Substitutions in a nanobody against a bacterial winged helix-turn-helix protein

The target is a winged helix-turn-helix domain-containing protein from bacteria, possibly a single domain of it: MYLDYNNRIAFHKNRKINLTVKEFDILFFLASYPGQVFTHRQIYETVWGKEYFCDEGNVTAHIGHIRKKIELDPRNPVFIQTVRGIGYKFAKK

The starting nanobody, numbered sequentially along the chain rather than by an antibody scheme: QVQLQESGGGLVQPGGSLRLSCAASGSISSFILLGWYRQPPGKQREWVATITRFGTIMYADSVKGRFAISRDNAKNTVYLQMNDLKPEDTAVYYCNAKSYRSNSWGQGTQVTVSS

Co-folded model of the target and the binder:
């Protein structure tokens, strides 16, 4: 998978994946630290800034939307992995 | 591309402190992610700490409570204050800055913690 940071476009198997601004920024953040687990709060504060309003469902919904766009099977994700009770990580290569 | 130069490494006894500096050749205020990594002898480079453009700070579990990352945008410098140093903190420490167009690394500074 390849990220074009300038145009906020993801490519997978030569297919262009159109992400919203927030979807791309979440993917960019997680992919910057492969294998590191980040909480909903850490993801939210990194992507939205310091204006956290207890919106863990917003991060979860965005992860779901990203998975539908980048995962072959969103129910068995290989890029963005859930760490139950903690948060999310991007897979190590 | 912004160039990064680390300084402040050296030899220190266990329990000691060091402050690393990372001077940038240009503005750091536009970088999305500013951080520190380290490479212990014979091991892969590992993440240590990040400060985002919004000021969110994150640490690897192994350094929480002992290390503090900060930045001074006016001086285009990122800092890593390292306290209560342990032999396992021995590594080459690298500064990293990521933006839309760049992923910049410094040359590294050696930190050795030995009695």
């Amino acid at each position: 998978m390849y990220l074009d940071y300038n145009n906020r476009i993801a490519f997978h198997k030569n297919r262009k994946i159109n992400l919203t601004v927030k979807e791309f920024d979440i993917l960019f953040f997680l992919a910057s630290y492969p294998g590191q687990v980040f909480t909903h709060r850490q993801i939210y504060e990194t992507v939205w800034g310091k204006e956290y309003f207890c919106d863990e469902g917003n991060v979860t919904a965005h992860i779901g939307h990203i998975r539908k766009k980048i995962e072959l099977d969103p129910r068995n994700p290989v890029f963005i992995q859930t760490v139950r009770g903690i948060g999310y990580k991007f897979a190590k290569k | 591309q912004v160039q990064l130069q680390e300084s402040g490494g050296g030899l220190v006894q266990p329990g000691g402190s060091l402050r690393l500096s990372c001077a940038a050749s240009g503005s750091i205020s536009s970088f999305i992610l500013l951080g520190w990594y380290r490479q212990p002898p014979g091991k892969q480079r590992e993440w240590v700490a990040t400060i985002t453009r919004f000021g969110t700070i994150m640490y690897a579990d192994s350094v929480k409570g002992r290390f503090a990352i900060s930045r001074d945008n006016a001086k285009n410098t990122v800092y890593l204050q390292m306290n209560d140093l342990k032999p396992e903190d021995t590594a080459v420490y690298y500064c990293n800055a990521k933006s839309y167009r760049s992923n910049s690394w410094g040359q590294g500074t050696q930190v050795t913690v030995s009695s």

All structures and outcomes here are computed, and none has been checked by experiment.

Variant 1. Leu33Val + Phe54Trp alters two binder loops. Leu33, in CDR1, rests against the target's Phe28 and Tyr33, while Phe54, in CDR2, lies on the target's Gly49. The variant scores below the starting design and has no reliable predicted pose. Valine may reach the aromatic rings less well, or tryptophan may be too bulky, but the two effects cannot be separated.

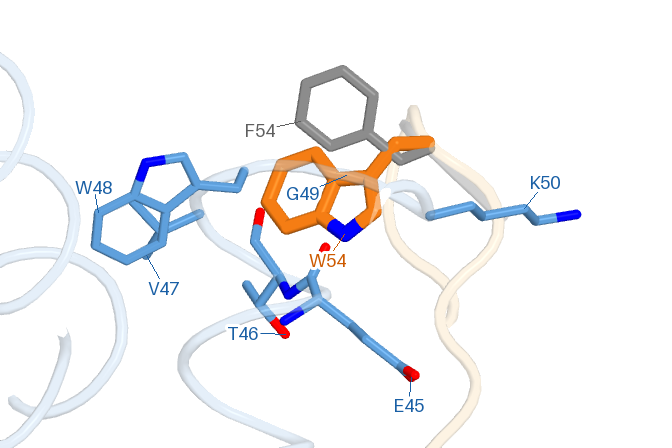
Phe54Trp laid onto the earlier pose near target residues Glu45 to Lys50, with the old side chain gray, the new one orange and the target blue. These views use one predicted model apiece and draw its polar contacts as dashes; a bond that most other predictions lack is treated as absent in the text.

Variant 2. Leu33Ala acts alone on the leucine that meets target Phe28 and Tyr33. By the score it is inferior to the start, and its placement is uncertain. A methyl group probably offers too little hydrophobic surface to these rings.

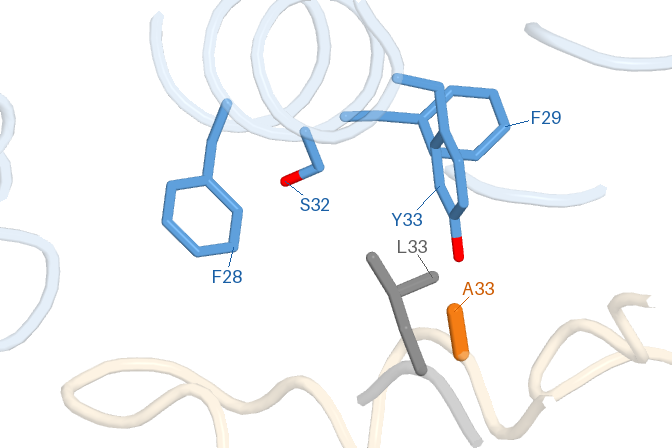
Leu33Ala beside target Phe28, Phe29, Ser32 and Tyr33.

Variant 3. Leu33Asp + Thr56Tyr replaces the same leucine and a CDR2 threonine that only grazes target Glu45 and Thr46. The pair scores below the start, with no dependable pose. Burying a carboxylate among aromatic rings is likely costly, although the tyrosine may contribute too.

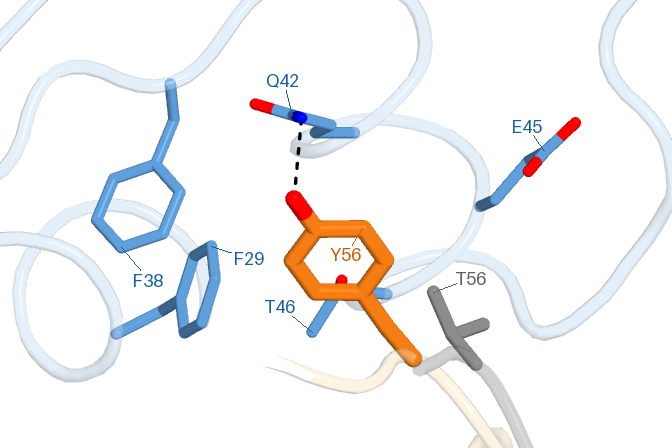
Thr56Tyr near target Gln42, Glu45 and Thr46.

Variant 4. In Thr52Pro + Tyr100Phe, the original CDR2 threonine contacts target Thr46, and the CDR3 tyrosine lies against target Tyr5 and Arg8, hydrogen-bonding to the latter. The result is inferior by the score, and the complex is not modelled with confidence. Proline could distort CDR2, and phenylalanine lacks the hydroxyl for a side-chain hydrogen bond; either might be responsible.

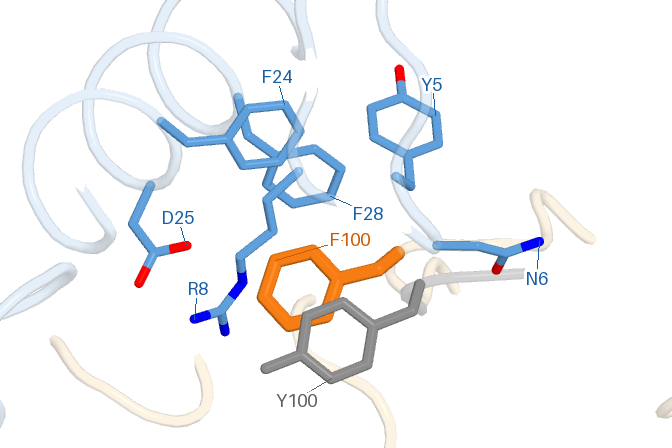
Tyr100Phe laid onto the earlier pose near target Tyr5, Arg8, Asp25 and Phe28.

Variant 5. Phe54Ala + Met58Tyr changes the ring over target Gly49 and the CDR2 methionine that touches target Phe29, Phe38 and Gln42. This too scores below the start, leaving no trustworthy pose. Lost cover over the glycine and added bulk at binder position 58 are both plausible causes.

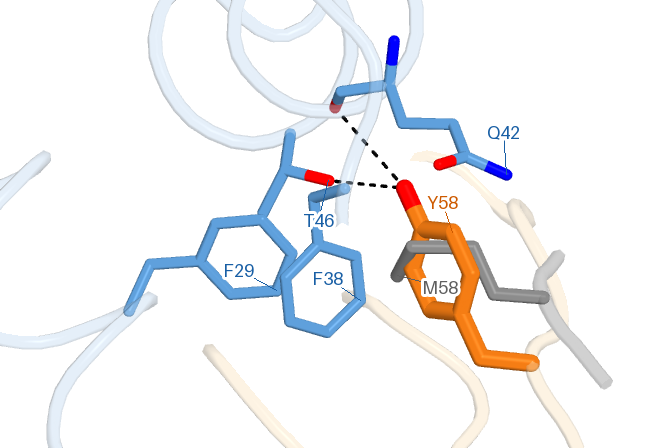
Met58Tyr among target Phe29, Phe38, Gln42 and Thr46.

Variant 6. Phe54Tyr + Ser102Glu adds a hydroxyl to the ring on target Gly49 and replaces a CDR3 serine that has no consistent target contact. It scores above the start and becomes the best design so far, so both substitutions carry forward. Tyr54 keeps the Gly49 contact and also reaches target Thr46, while Glu102 makes no steady contact. The wider packing may help, but neither substitution is tested alone.

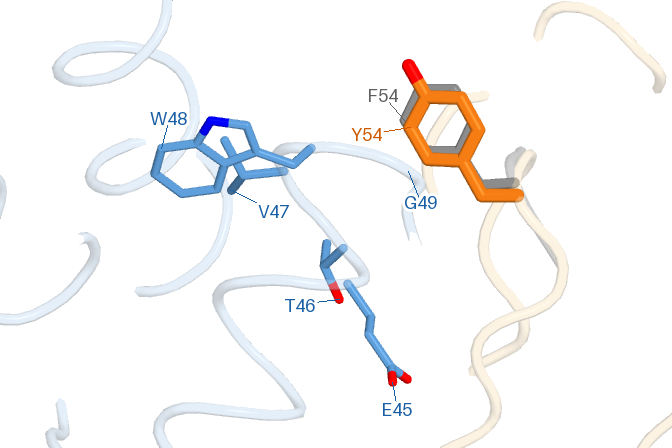
Phe54Tyr along target residues Glu45 to Gly49.

Variant 7. Leu33Tyr + Lys98Tyr replaces the leucine on target Phe28 and Tyr33, together with a CDR3 lysine that now also leans on Phe28. The variant scores far below the best design so far and yields no convincing pose. Two rigid rings may crowd the same target phenylalanine, or a hydroxyl may be buried without a partner.

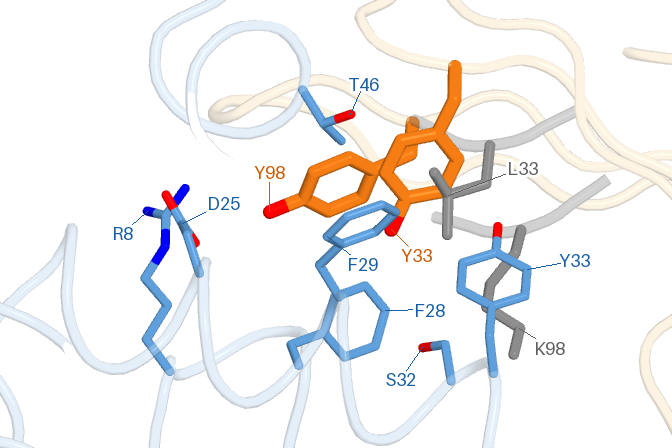
Leu33Tyr and Lys98Tyr around target Phe28, Phe29, Ser32 and Tyr33.

Variant 8. Leu33Val + Tyr54Pro + Tyr100Lys touches all three CDRs. Leu33 meets target Phe28 and Tyr33, and Tyr54 covers target Thr46 and Gly49. Binder Tyr100 now sits against target Tyr5, Arg8, Phe24 and Phe28, with hydrogen bonds to Arg8 and Asp25. By the score the combination is far inferior, and its pose is unresolved. It removes two contacting rings and brings a positive charge near target Arg8, so several causes are possible.

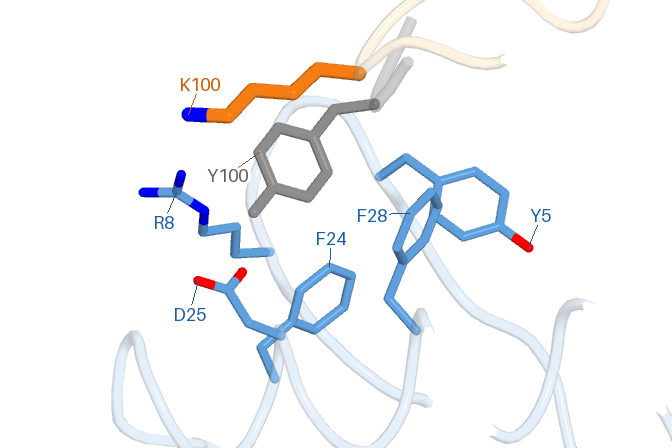
Tyr100Lys laid onto the earlier pose near target Tyr5, Arg8, Phe24, Asp25 and Phe28.

Variant 9. Leu33Phe puts an aromatic ring in place of the leucine against target Phe28 and Tyr33. It scores below the best design so far. Phe33 keeps both contacts and adds target Phe29 and Thr46, but binder Thr52 loses Thr46, binder Met58 loses target Gln42, and binder Tyr100 loses its hydrogen bond to target Arg8. The ring seems to fit locally at the expense of contacts elsewhere.

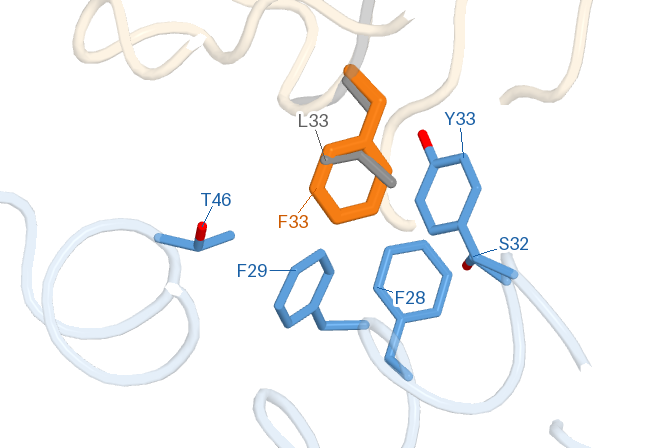
Leu33Phe beside target Phe28, Phe29, Tyr33 and Thr46.

Variant 10. Leu33Arg gives the position facing target Phe28 and Tyr33 a long, positively charged side chain. This single substitution is far inferior by the score, with no credible pose. Arginine can stack on aromatic rings, but here the cost of burying its charge probably outweighs that benefit.

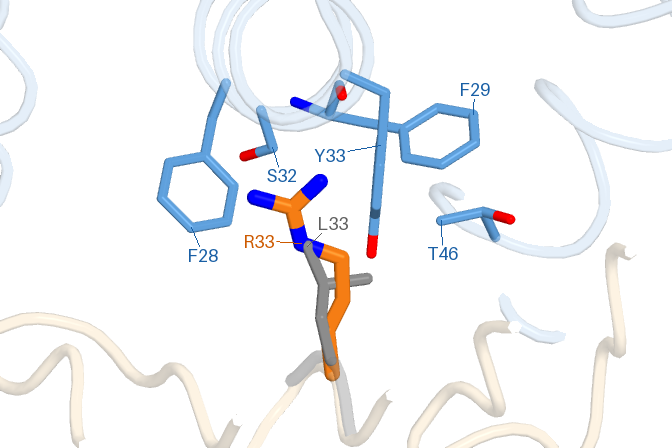
Leu33Arg laid onto the earlier pose near target Phe28, Phe29 and Tyr33.

Variant 11. Met58Tyr, now on its own, replaces the methionine against target Phe29, Phe38 and Gln42. The variant scores below the best design so far. Tyr58 retains those contacts and hydrogen-bonds to the target's Gln42 backbone and Thr46, while binder Thr52 loses its packing on Thr46. The new bonds may not repay the cost of desolvating the hydroxyl and accommodating a rigid ring.

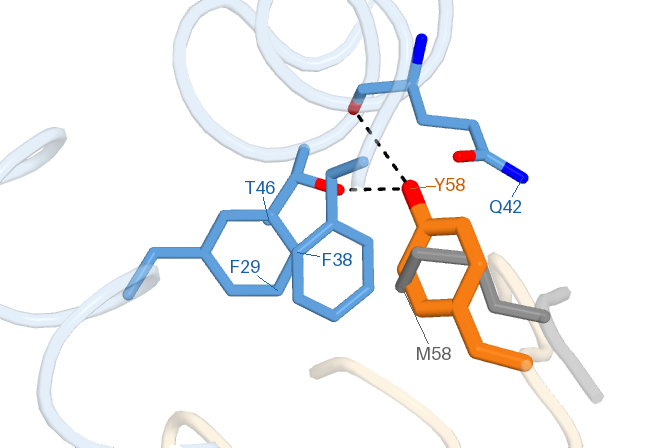
Met58Tyr among target Phe29, Phe38, Gln42 and Thr46.

Variant 12. Met58Leu swaps that same methionine, on target Phe29, Phe38 and Gln42, for a branched hydrophobic residue. It is superior by the score and becomes the best design so far. Leu58 holds Phe29 and Gln42, while the binder's framework Trp47 takes over the contact with Phe38. Binder Tyr100 loses both its packing and its hydrogen bond with target Arg8, evidently a tolerable loss. The shorter leucine may leave room for the tryptophan to settle against the target.

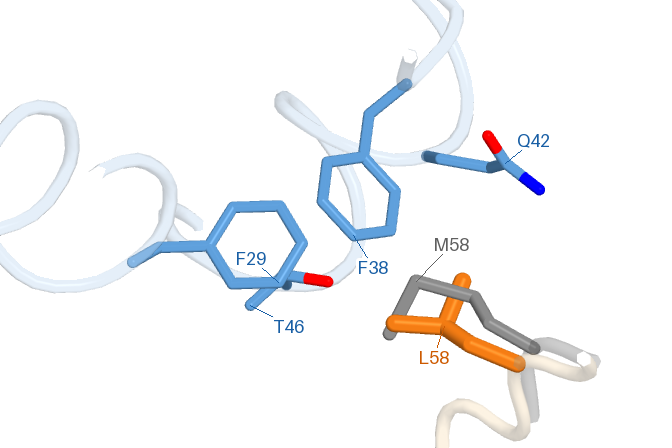
Met58Leu among target Phe29, Phe38, Gln42 and Thr46.

Variant 13. Thr56Met + Tyr100Glu replaces two hydrogen-bonding binder residues. Thr56 now bonds to the backbone of target Glu45, and Tyr100 bonds to target Asp25 while lying against Tyr5, Phe24 and Phe28. The pair scores far below the best design so far and cannot be placed reliably. Glutamate gives up the aromatic packing and may repel Asp25, while methionine lacks the threonine hydroxyl; their shares are unknown.

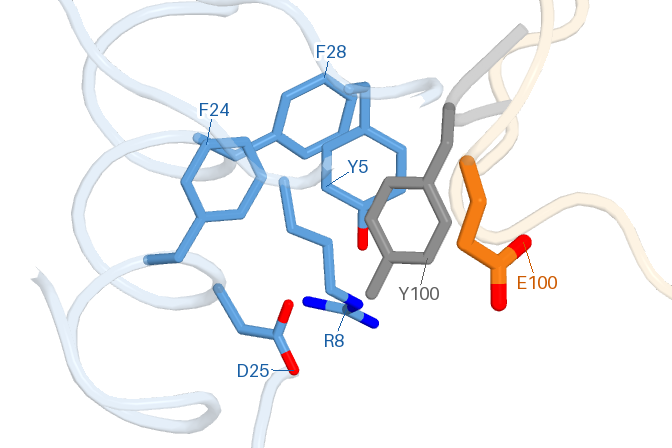
Tyr100Glu near target Tyr5, Phe24, Asp25 and Phe28.

Variant 14. Ile32Arg + Leu33Trp changes neighbouring CDR1 residues that both touch target Phe28, with the leucine also meeting target Tyr33. By the score the variant is far inferior, and no firm pose emerges. A charge and a very large ring together may be more than this hydrophobic patch can accommodate.

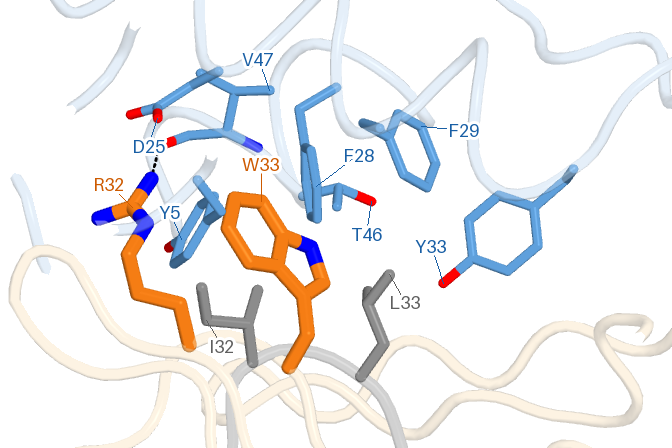
Ile32Arg and Leu33Trp near target Asp25, Phe28, Phe29 and Tyr33.

Variant 15. Ser99Asp places a negative charge at a CDR3 position that only brushes target Phe28. It scores about level with the best design so far and is not carried forward. Asp99 is just as marginal a contact, which probably explains why the charge matters so little.

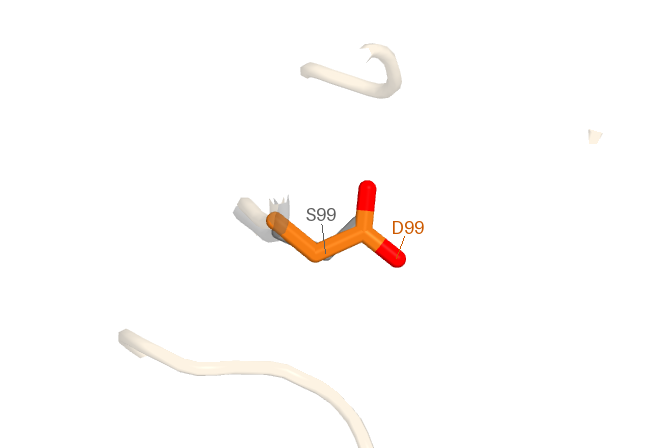
Ser99Asp, with no target residue close enough to be drawn.

Variant 16. Leu33Gly + Tyr54Asn + Thr56Asn replaces the leucine on target Phe28 and Tyr33, the tyrosine now resting on target Gly49, and the threonine bonded to the target's Glu45 backbone. The variant scores far below the best design so far, and the binder shifts. Gly33 scarcely reaches Tyr33, Asn54 contacts Glu45 and bonds to target Thr46, and Asn56 bonds to target Gln42. Binder Ile32 and Thr52 pick up target Phe29, and binder Asn103 meets target Tyr5. However, binder Trp47 leaves target Phe38, Leu58 leaves Phe29, and Thr50 loses its hydrogen bond to target Tyr33. The new contacts apparently cannot make up for the disrupted hydrophobic centre.

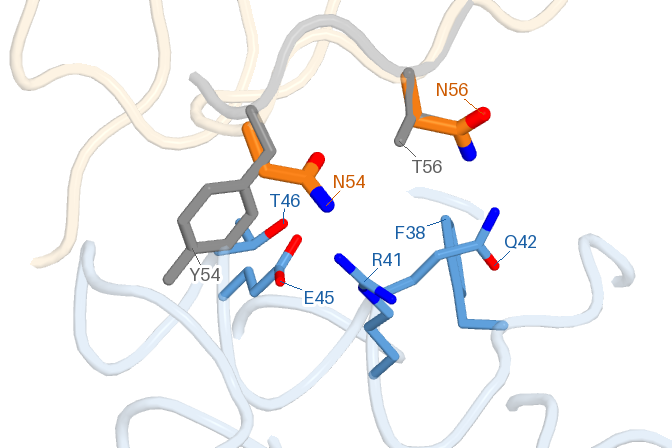
Tyr54Asn and Thr56Asn near target Gln42, Glu45 and Thr46, with the old binder laid onto the new pose.

Variant 17. Leu33Phe + Gly55Asp + Arg101Thr changes the leucine on target Phe28 and Tyr33, a CDR2 glycine without steady contact, and a CDR3 arginine touching target Asn6. The combination scores above the best design so far, and all three substitutions are kept. Phe33 spans target Phe28, Phe29, Ser32, Tyr33 and Thr46, Thr101 rests on target Tyr5, and Asp55 has no regular partner. Since Leu33Phe alone is inferior in variant 9, its value may depend on Leu58 or the accompanying substitutions, or the gain may come from those two new substitutions themselves.

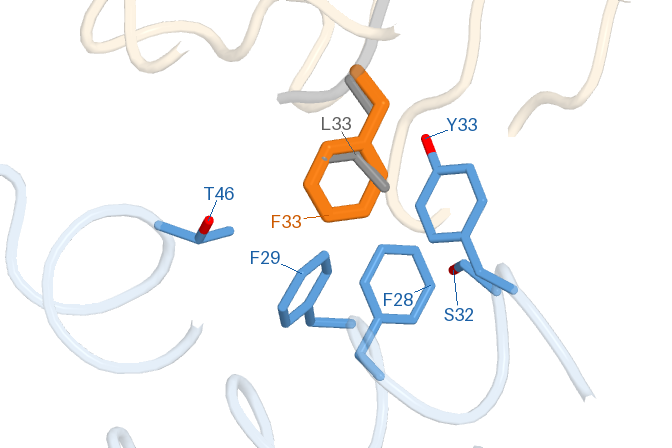
Leu33Phe beside target Phe28, Phe29, Ser32, Tyr33 and Thr46.

Variant 17 is the best design overall, scoring far above the start with a confidently predicted interface. It carries Leu33Phe + Phe54Tyr + Gly55Asp + Met58Leu + Arg101Thr + Ser102Glu: QVQLQESGGGLVQPGGSLRLSCAASGSISSFIFLGWYRQPPGKQREWVATITRYDTILYADSVKGRFAISRDNAKNTVYLQMNDLKPEDTAVYYCNAKSYTENSWGQGTQVTVSS

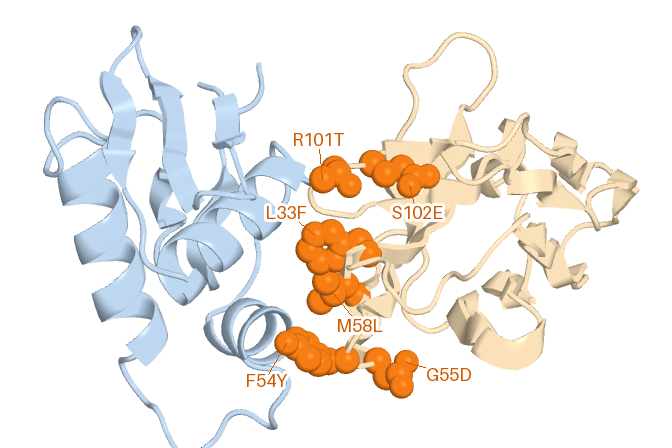
The whole final complex, with the target pale blue, the binder pale orange and the side chains that differ from the start as orange spheres.

The predictions favor a binder that covers the target's helical Phe28 and Phe29 and its loop residues Tyr33 and Phe38 with hydrophobic side chains. Binder position 33 is central and suits leucine, or phenylalanine in the final context. Position 58 prefers leucine to methionine, and methionine to tyrosine. Binder Ile32 and Lys98 flank target Phe28, with the lysine also bonding to target Ser32, while binder Trp47 and Thr50 hold target Tyr33. The last two are never varied, so their importance is inferred from contacts.

Around this centre, the favored designs keep an aromatic ring at binder position 54 over target Gly49, Thr56 bonded to the target's Glu45 backbone, and Tyr100 against target Tyr5, Phe24 and Phe28 with a hydrogen bond to Asp25. These preferences are less certain because each position changes only alongside others. Acidic residues appear tolerated at binder positions 55, 99 and 102, which make little or no contact.

The predictions argue against small or charged residues at binder position 33 and, on evidence from combined substitutions, against tyrosine or tryptophan there, charge at position 100 and proline in CDR2. Extra contacts or hydrogen bonds do not by themselves improve a design when they come at the cost of existing packing.